# Editing a nanobody against a CENP-V/GFA domain-containing protein

The target is a CENP-V/GFA domain-containing protein from Pseudomonadota.

Target sequence: MSEQSFASGGCLCGKVTYTLANEPARMAQCHCDHCRRSTGTGHMSLAFFKKEDVKIEGQTSSYTTTADDGAQLTRHFCPDCGSRLFGTNTSAPAIISIAVGCVDDSSWFKPQVIVYNKKKPVWDCMDESIKMFDEMPPPAPK

Starting nanobody, numbered sequentially along the chain: DVQLQESGGGLVQAGGSLRLSCAASGSVDSFYQMGWWRQAPGKEREFVARILNGSDTGLADSVKGRFTISIDSAENTLALQMNRLKPEDTAVYYCFARRRGHYWGQGTQVTVSS

This is the structural model for those sequences.
């Protein structure tokens, strides 16, 4: 018997569904070319969860790209309705990124950063109070 | 927590009809998704039908035109009306609901004889 999760979501046709047990570690919006092309939108809104907090049911298809540093980024979508659902990155193997647009109640989504702002389409209006980077932010100092 | 209980399964001749019901321990109108999945022996569980946010219905291609999914708010149940049943519809049918968690019923057997 499952306890109440922090959030849930699923694809348009209902065949892929997930629960998110705890709050996300990070929240961001991204204008990079891959995020725009994989969704057909001006940006993705992403919440980053610990892998153990994400339970997924149903079959997905995926597409993998290789970043300049060799990391494999895999984007999962419903093969029947096309909904972009979640992604993984070999440089952060303990994390699953959730495409927030498929979350049932996303009122908790408050992105801390906007990345790849240099790739933002001029028509894609964003909250300018959110910290923006032209590419990825530099790593935090140790 | 949410509990789901299916009823209405049974044996029916090909071409016949059955109506499945799923009772929920919470309001059926409170779920982001409710629906039905089925599993035939030796096969993976497959999607049959769903309702999103209590009104937006969708059906698998294999059952369109034959099955109807609905919510009965007065009885607090999810229903699956199955018409023109075929032997390939034989399966255990599971009620499913999503509201921050996933909830599954125990399943009800539907057997369609030729």

All structures and binding effects described here are computed rather than measured.

## 1. Leucine in place of Arg98

Arg98, in the binder's CDR3, lies against the target's Ser8 and Gly9, hydrogen-bonds to Thr17 and the Gly9 backbone, and forms a salt bridge with Asp104.

With leucine there, predicted binding is far weaker, and the starting design remains the baseline. The mutant has no reliable placement on the target. Leucine carries neither charge nor side-chain hydrogen-bond donors, so it probably cannot satisfy this polar patch.

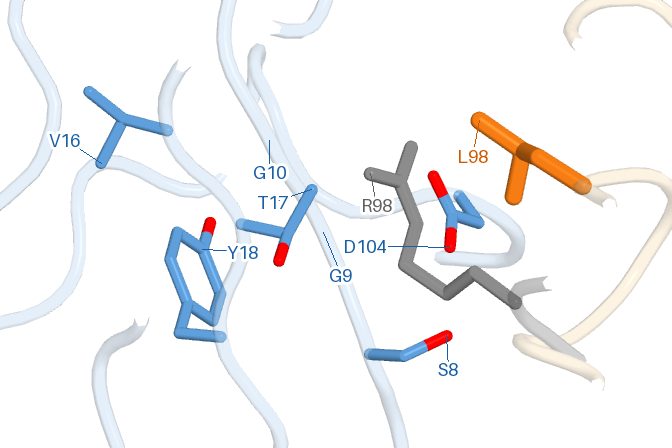
Leucine (orange) in place of Arg98 (gray), with target residues in blue, including Ser8, Gly9, Thr17 and Asp104. Each close-up shows one of several predicted models, with close polar atoms joined by dashes; a bond that most other predictions lack is treated as absent in the text.

## 2. Tyrosine in place of His102

The binder's His102, also in CDR3, rests along the target strand from Thr17 to Thr19, hydrogen-bonding to Thr17 and the Tyr18 backbone.

This mutant comes out far behind in the prediction and is dropped. Its position on the target is uncertain. Tyrosine is aromatic too, but its longer side chain may be unable to reproduce the hydrogen bonds of histidine's ring nitrogens.

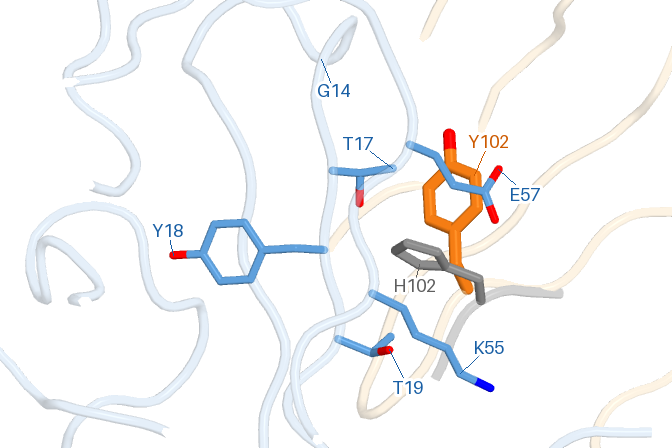
Tyrosine in place of His102, near the target's Thr17, Tyr18 and Thr19.

## 3. Leucine in place of Tyr32, isoleucine in place of Phe96

Tyr32 in the binder's CDR1 contacts the target's Asp104, while Phe96 in CDR3 sits against Thr17.

The modelled interface deteriorates sharply, and neither edit is kept. No dependable binding arrangement emerges. Both edits trade a broad ring for a smaller aliphatic group, which could loosen packing, but their effects cannot be separated.

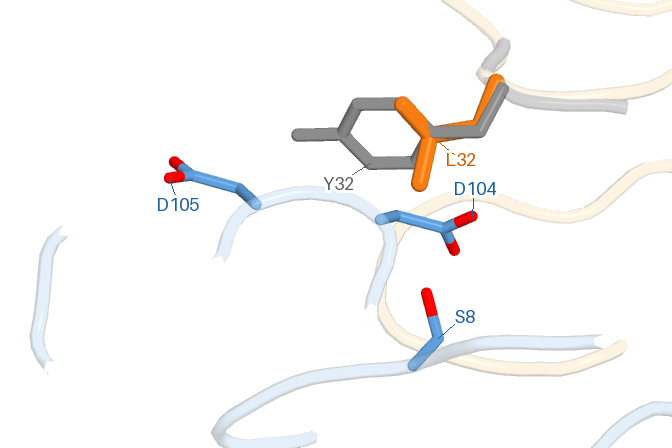
Leucine in place of Tyr32, near the target's Ser8, Asp104 and Asp105.

## 4. Threonine in place of Arg98

The baseline's Arg98 links the target's Ser8, Gly9 and Thr17 with the acidic Asp104.

Threonine is computed to be highly unfavorable, so arginine stays. Again the binder cannot be placed with confidence. A hydroxyl can hydrogen-bond, but this short, neutral side chain probably cannot span the same partners.

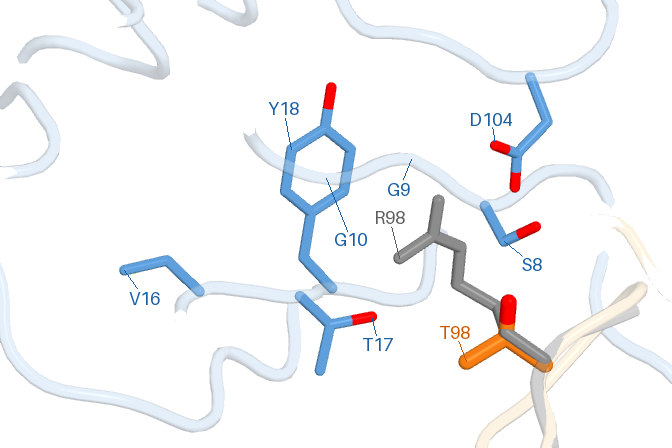
Threonine in place of Arg98, with the target's Ser8, Gly9, Thr17 and Asp104.

## 5. Asparagine in place of Arg100

Arg100 in the binder's CDR3 leans on the target's Gln4. Its backbone hydrogen-bonds to Ser5 and Ser8, and its side chain to the backbone of Ser5 and Phe6.

Predicted binding is stronger, and this mutant becomes the baseline. Asn100 only grazes the target's Ser8, Asp104 and Asp105, but the whole binder shifts. Its Tyr32 leaves Asp104 for a hydrogen bond to the Leu12 backbone, and framework Trp37 meets the target's Glu57 and Gly58. Binder Arg50 loses its bond to Leu12, and Arg98 its contact with Ser8. The smaller residue may help by letting the binder settle differently.

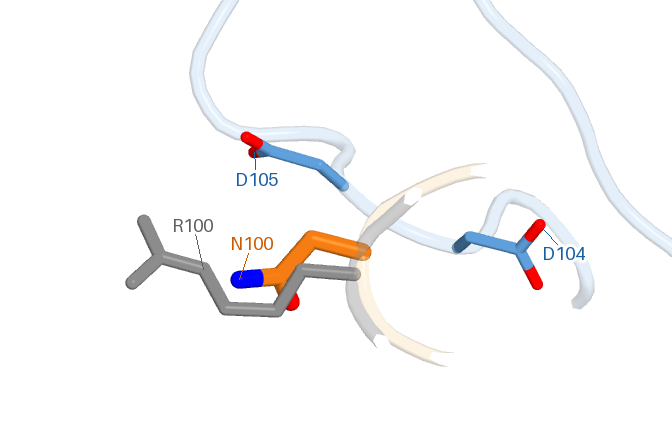
Asparagine in place of Arg100, near the target's Asp104 and Asp105.

## 6. Tyrosine in place of Arg98

In the new baseline, binder Arg98 hydrogen-bonds to the backbone of the target's Gly10 and Cys11, lies against Gly10, and still pairs with Asp104.

Tyrosine falls far behind in the prediction and is discarded. The complex has no trustworthy pose. The ring offers length, but probably cannot replace the positive charge and multiple donors of arginine's guanidinium group.

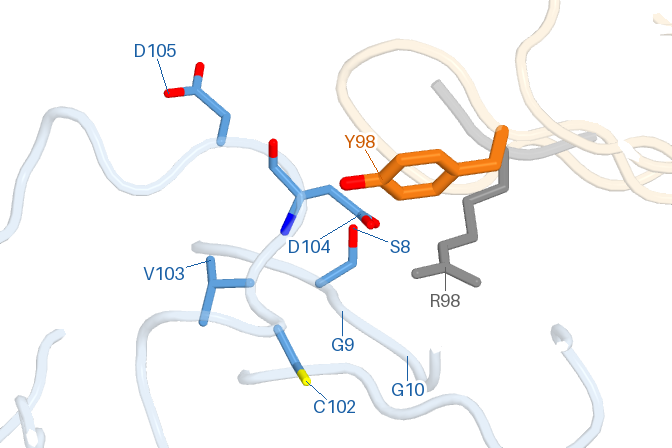
Tyrosine in place of Arg98, near the target's Ser8, Gly9, Gly10 and Asp104.

## 7. Proline in place of Arg98

This edit replaces the same binder side chain, which joins the target's Gly10 and Cys11 backbone to Asp104.

The computed effect is strongly unfavorable, leaving the baseline unchanged. Where the mutant would sit is unresolved. Proline removes the charge and the backbone NH, and may also distort the base of CDR3.

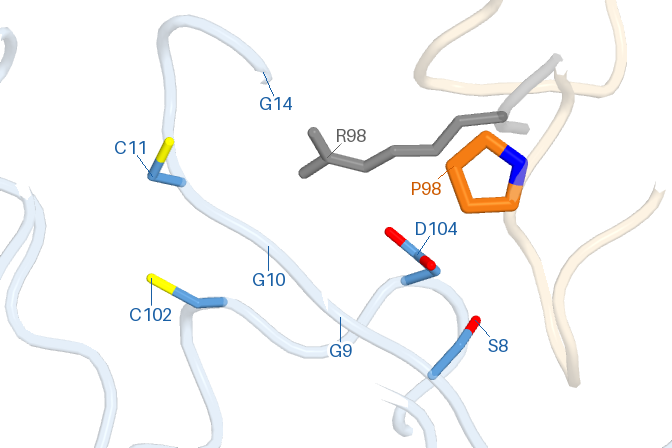
Proline in place of Arg98, with the target's Gly10, Cys11 and Asp104.

## 8. Asparagine in place of Arg98

Here an amide replaces the binder's guanidinium group, which bonds to the target's Gly10, Cys11 and Asp104.

Predicted binding is much weaker, and the edit is set aside. No convincing complex forms in the model. Asparagine can donate hydrogen bonds, so polarity alone seems insufficient: reach and positive charge probably matter too.

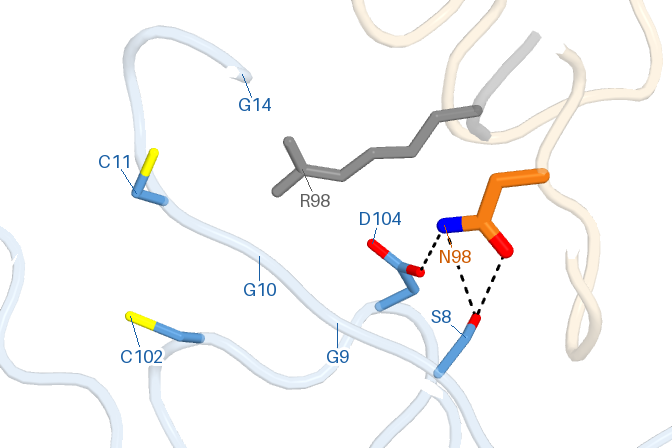
Asparagine in place of Arg98, beside the target's Gly10, Cys11 and Asp104.

## 9. Lysine in place of Arg50

Arg50, in the binder's CDR2, hydrogen-bonds to the backbone of Cys13 in a target loop.

The mutant comes out well behind in the prediction, so Arg50 remains. Yet lysine keeps the charge and the hydrogen bond, and also presses against Cys13. These contacts do not explain the large loss.

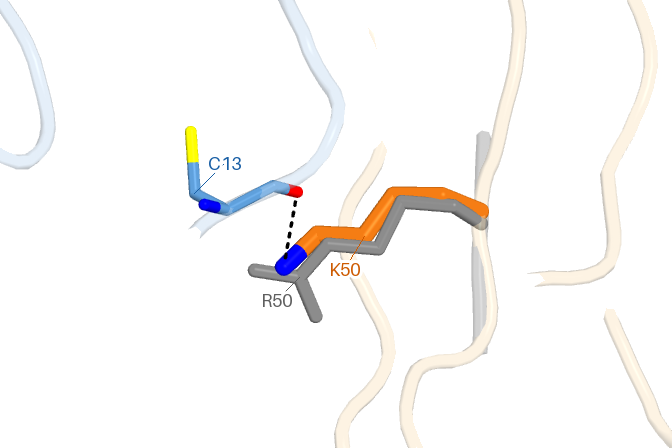
Lysine in place of Arg50, next to the target's Cys13.

## 10. Asparagine in place of Arg99, aspartate in place of His102

Binder Arg99 only brushes the target's Asp104. In this baseline, His102 contacts the target's Ser8, Thr17 and Tyr18, and hydrogen-bonds to Asp104 and the Gly9 backbone.

The modelled interface deteriorates badly, and both edits are dropped. The binder's placement becomes doubtful. Removing a positive charge and adding a negative one near Asp104 could cause repulsion, although neither edit can be blamed individually.

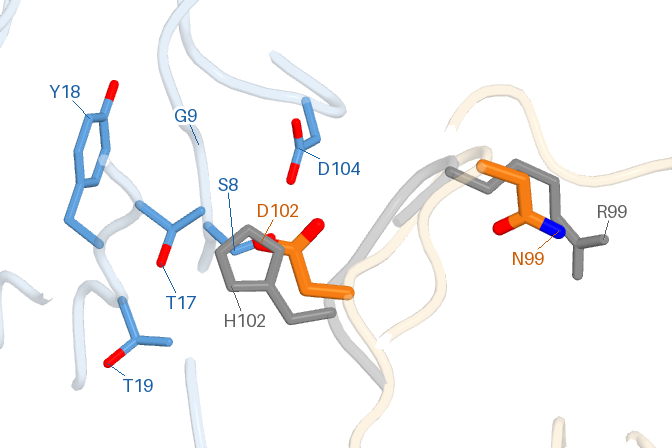
Aspartate in place of His102 and asparagine in place of Arg99, near the target's Ser8, Gly9, Thr17 and Asp104.

## 11. Threonine in place of Arg50

The baseline's Arg50 reaches the target through its hydrogen bond to the Cys13 backbone.

Predicted binding is essentially unchanged, and the baseline stands. Threonine scarcely reaches Cys13, and the binder moves. Its Tyr32 trades the target's Leu12 for Asp104, Leu52 meets Gly14, and Arg98 regains Ser8, while Trp37 leaves Lys15 and Gly58. These changes may cancel out. Since threonine is tolerated and lysine is not, neither charge nor the Cys13 bond accounts for this position's preferences.

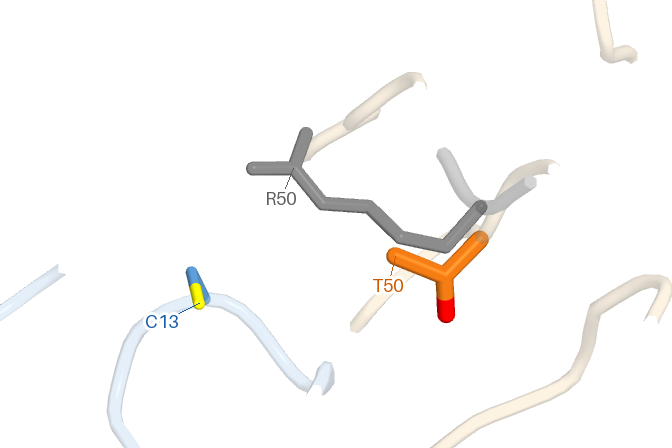
Threonine in place of Arg50, near the target's Cys13.

## 12. Lysine in place of Tyr32, tryptophan in place of Tyr103

Binder Tyr32 hydrogen-bonds to the target's Leu12 backbone. Tyr103, in CDR3, makes only glancing contact with the target's Met1.

Together the edits come out ahead in the prediction, and both enter the baseline. Lys32 lies against the target's Asp104, and Trp103 spreads over Ser2, Glu3 and Gln4. As the pose shifts, binder Arg50 settles against Cys13, and Arg98 against Ser8 and Gly9, giving up its Gly10 hydrogen bond. Binder Leu52 leaves Cys13, and Arg45 moves away from the like-charged target Lys55.

A positive side chain near an aspartate and a larger ring against the N-terminus are both plausible gains, but neither is tested alone.

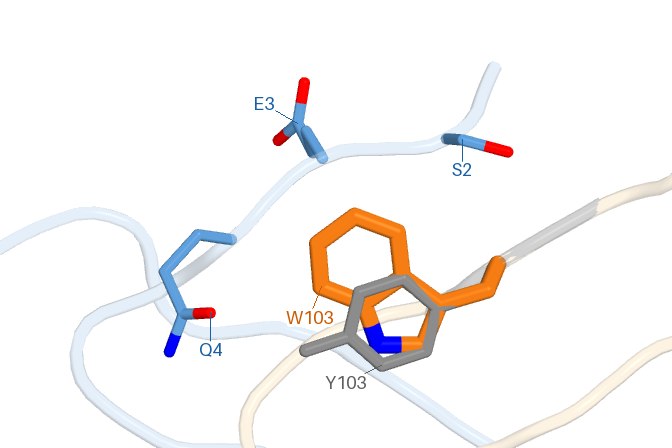
Tryptophan in place of Tyr103, with the target's Ser2, Glu3 and Gln4.

## 13. Glutamate in place of Gly101

Gly101 in the binder's CDR3 hydrogen-bonds through its backbone to the target's Ser8.

Glutamate is computed to be unfavorable and is not retained. The backbone bond survives. Binder Leu52 gains contact with Cys13, and binder Trp104 a backbone bond with Met1. However, Arg98 loses its contacts with Ser8 and Gly9, and touches Thr17 without hydrogen-bonding to it. Adding a side chain here may disturb the loop shape that positions Arg98.

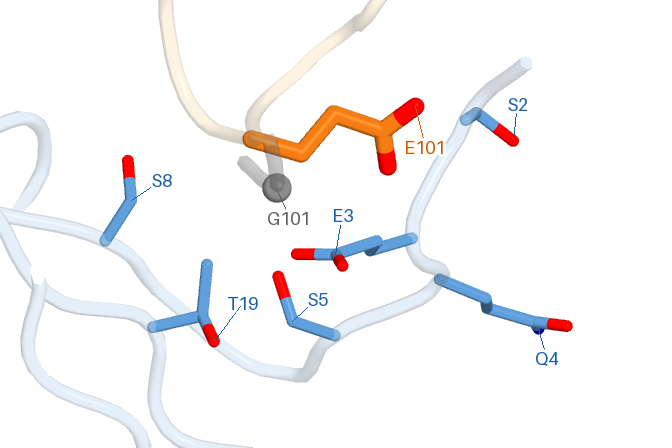
Glutamate in place of Gly101, near the target's Glu3, Gln4, Ser5 and Ser8.

## 14. Tyrosine in place of Asp29

Asp29 sits in the binder's CDR1 and has no persistent contact with the target.

The mutant comes out ahead in the prediction and becomes the baseline. Tyrosine makes no lasting contact either, so the contacts leave the gain unexplained. An indirect effect on loop shape or overall charge is possible.

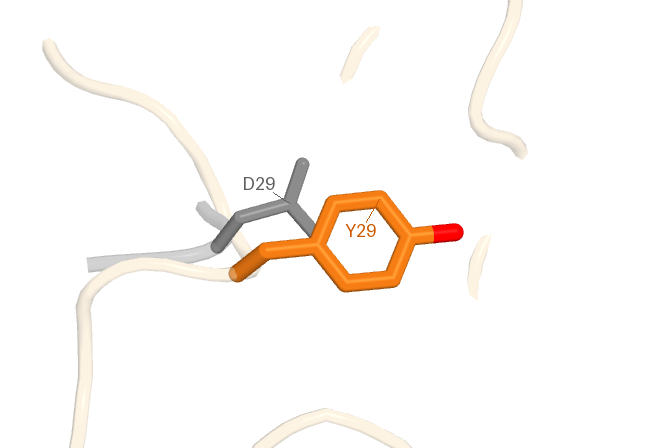
Tyrosine in place of Asp29, with no target residue close enough to be drawn.

## 15. Arginine in place of Gln33, serine in place of Arg98

Gln33 in the binder's CDR1 touches the target's Gly14 and hydrogen-bonds to its backbone. Arg98 contacts Ser8 and Gly9, hydrogen-bonds to Gly9 and Thr17, and pairs with Asp104.

Predicted binding is weaker, so neither edit is carried forward. Arg33 takes over the Asp104 salt bridge and bonds to the target's Gly10 and Cys11 backbone, while Ser98 hydrogen-bonds to Ser8 and Asp104. Elsewhere in the binder, Arg50 switches its hydrogen bond from Cys13 to Leu12, and Arg99 replaces Asn100 in bonding to Ser8.

The loss is milder than with any lone replacement of Arg98. Arg33 may partly compensate, although the baseline differs and serine is not tested alone.

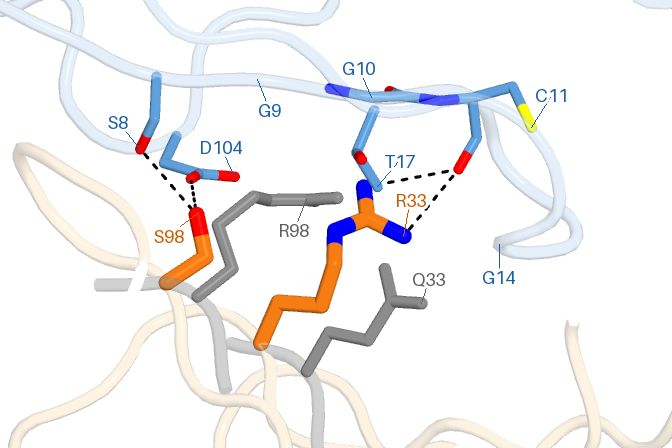
Arginine in place of Gln33 and serine in place of Arg98, with the target's Ser8, Gly10, Cys11, Gly14 and Asp104.

## 16. Methionine in place of His102

Binder His102 now lies along the target's Thr17, Tyr18 and Thr19, hydrogen-bonds to Thr17, and shares a backbone-to-backbone bond with Glu3.

The modelled interface deteriorates greatly, and histidine stays. Methionine still touches Thr17 and Thr19 but loses the hydrogen bonds and the Tyr18 contact. The binder's Arg98 and Trp104 also lose bonds to Gly9 and Ser2, respectively, though Arg50 gains one to Leu12. As the tyrosine result also suggests, this site seems to need a compact, polar ring.

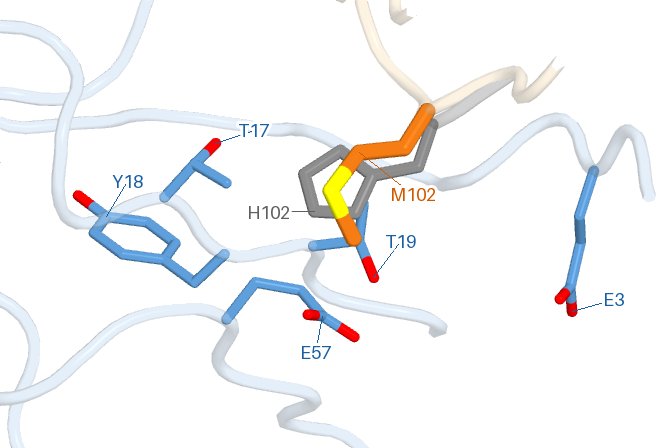
Methionine in place of His102, with the target's Glu3, Thr17, Tyr18 and Thr19.

## What the predictions favor against this target

The best design is mutant 14, with tyrosine in place of Asp29, lysine in place of Tyr32, asparagine in place of Arg100 and tryptophan in place of Tyr103. Its predicted binding is far stronger than the starting design's, and its interface is modelled with confidence.

Final sequence: DVQLQESGGGLVQAGGSLRLSCAASGSVYSFKQMGWWRQAPGKEREFVARILNGSDTGLADSVKGRFTISIDSAENTLALQMNRLKPEDTAVYYCFARRNGHWWGQGTQVTVSS

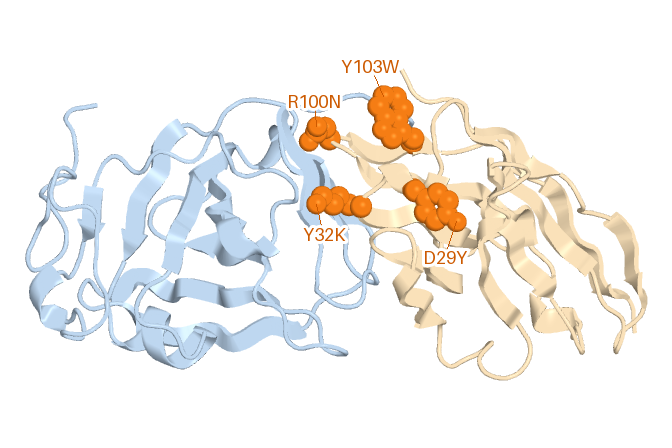
The final complex, with the target pale blue, the binder pale orange and side chains that differ from the start as orange spheres.

The predictions favor an interface centered on CDR3. Binder position 98 calls for arginine, whose long, positive side chain connects the target's Gly9, Thr17 and Asp104. Position 102 calls for histidine, which both covers and hydrogen-bonds to the strand from Thr17 to Thr19. Between them, Asn100 and Gly101 bond to the target through their backbones, and these small residues are preferred to arginine and glutamate, respectively.

Around this core, the predictions favor binder Lys32 near Asp104 together with Trp103 against the target's N-terminus, and Tyr29 for reasons that remain unclear. Binder Gln33, Phe47 and Arg50 meet the target's Cys13 to Lys15 loop, and Phe96 meets Thr17. Framework Trp37, Arg45 and Trp104 gather around the target's Glu57, though their importance is untested.

The edits to avoid, by these predictions, are neutral replacements for Arg98, substitutions of His102, glutamate at 101, lysine at 50, and smaller aliphatic residues at 32 and 96 together.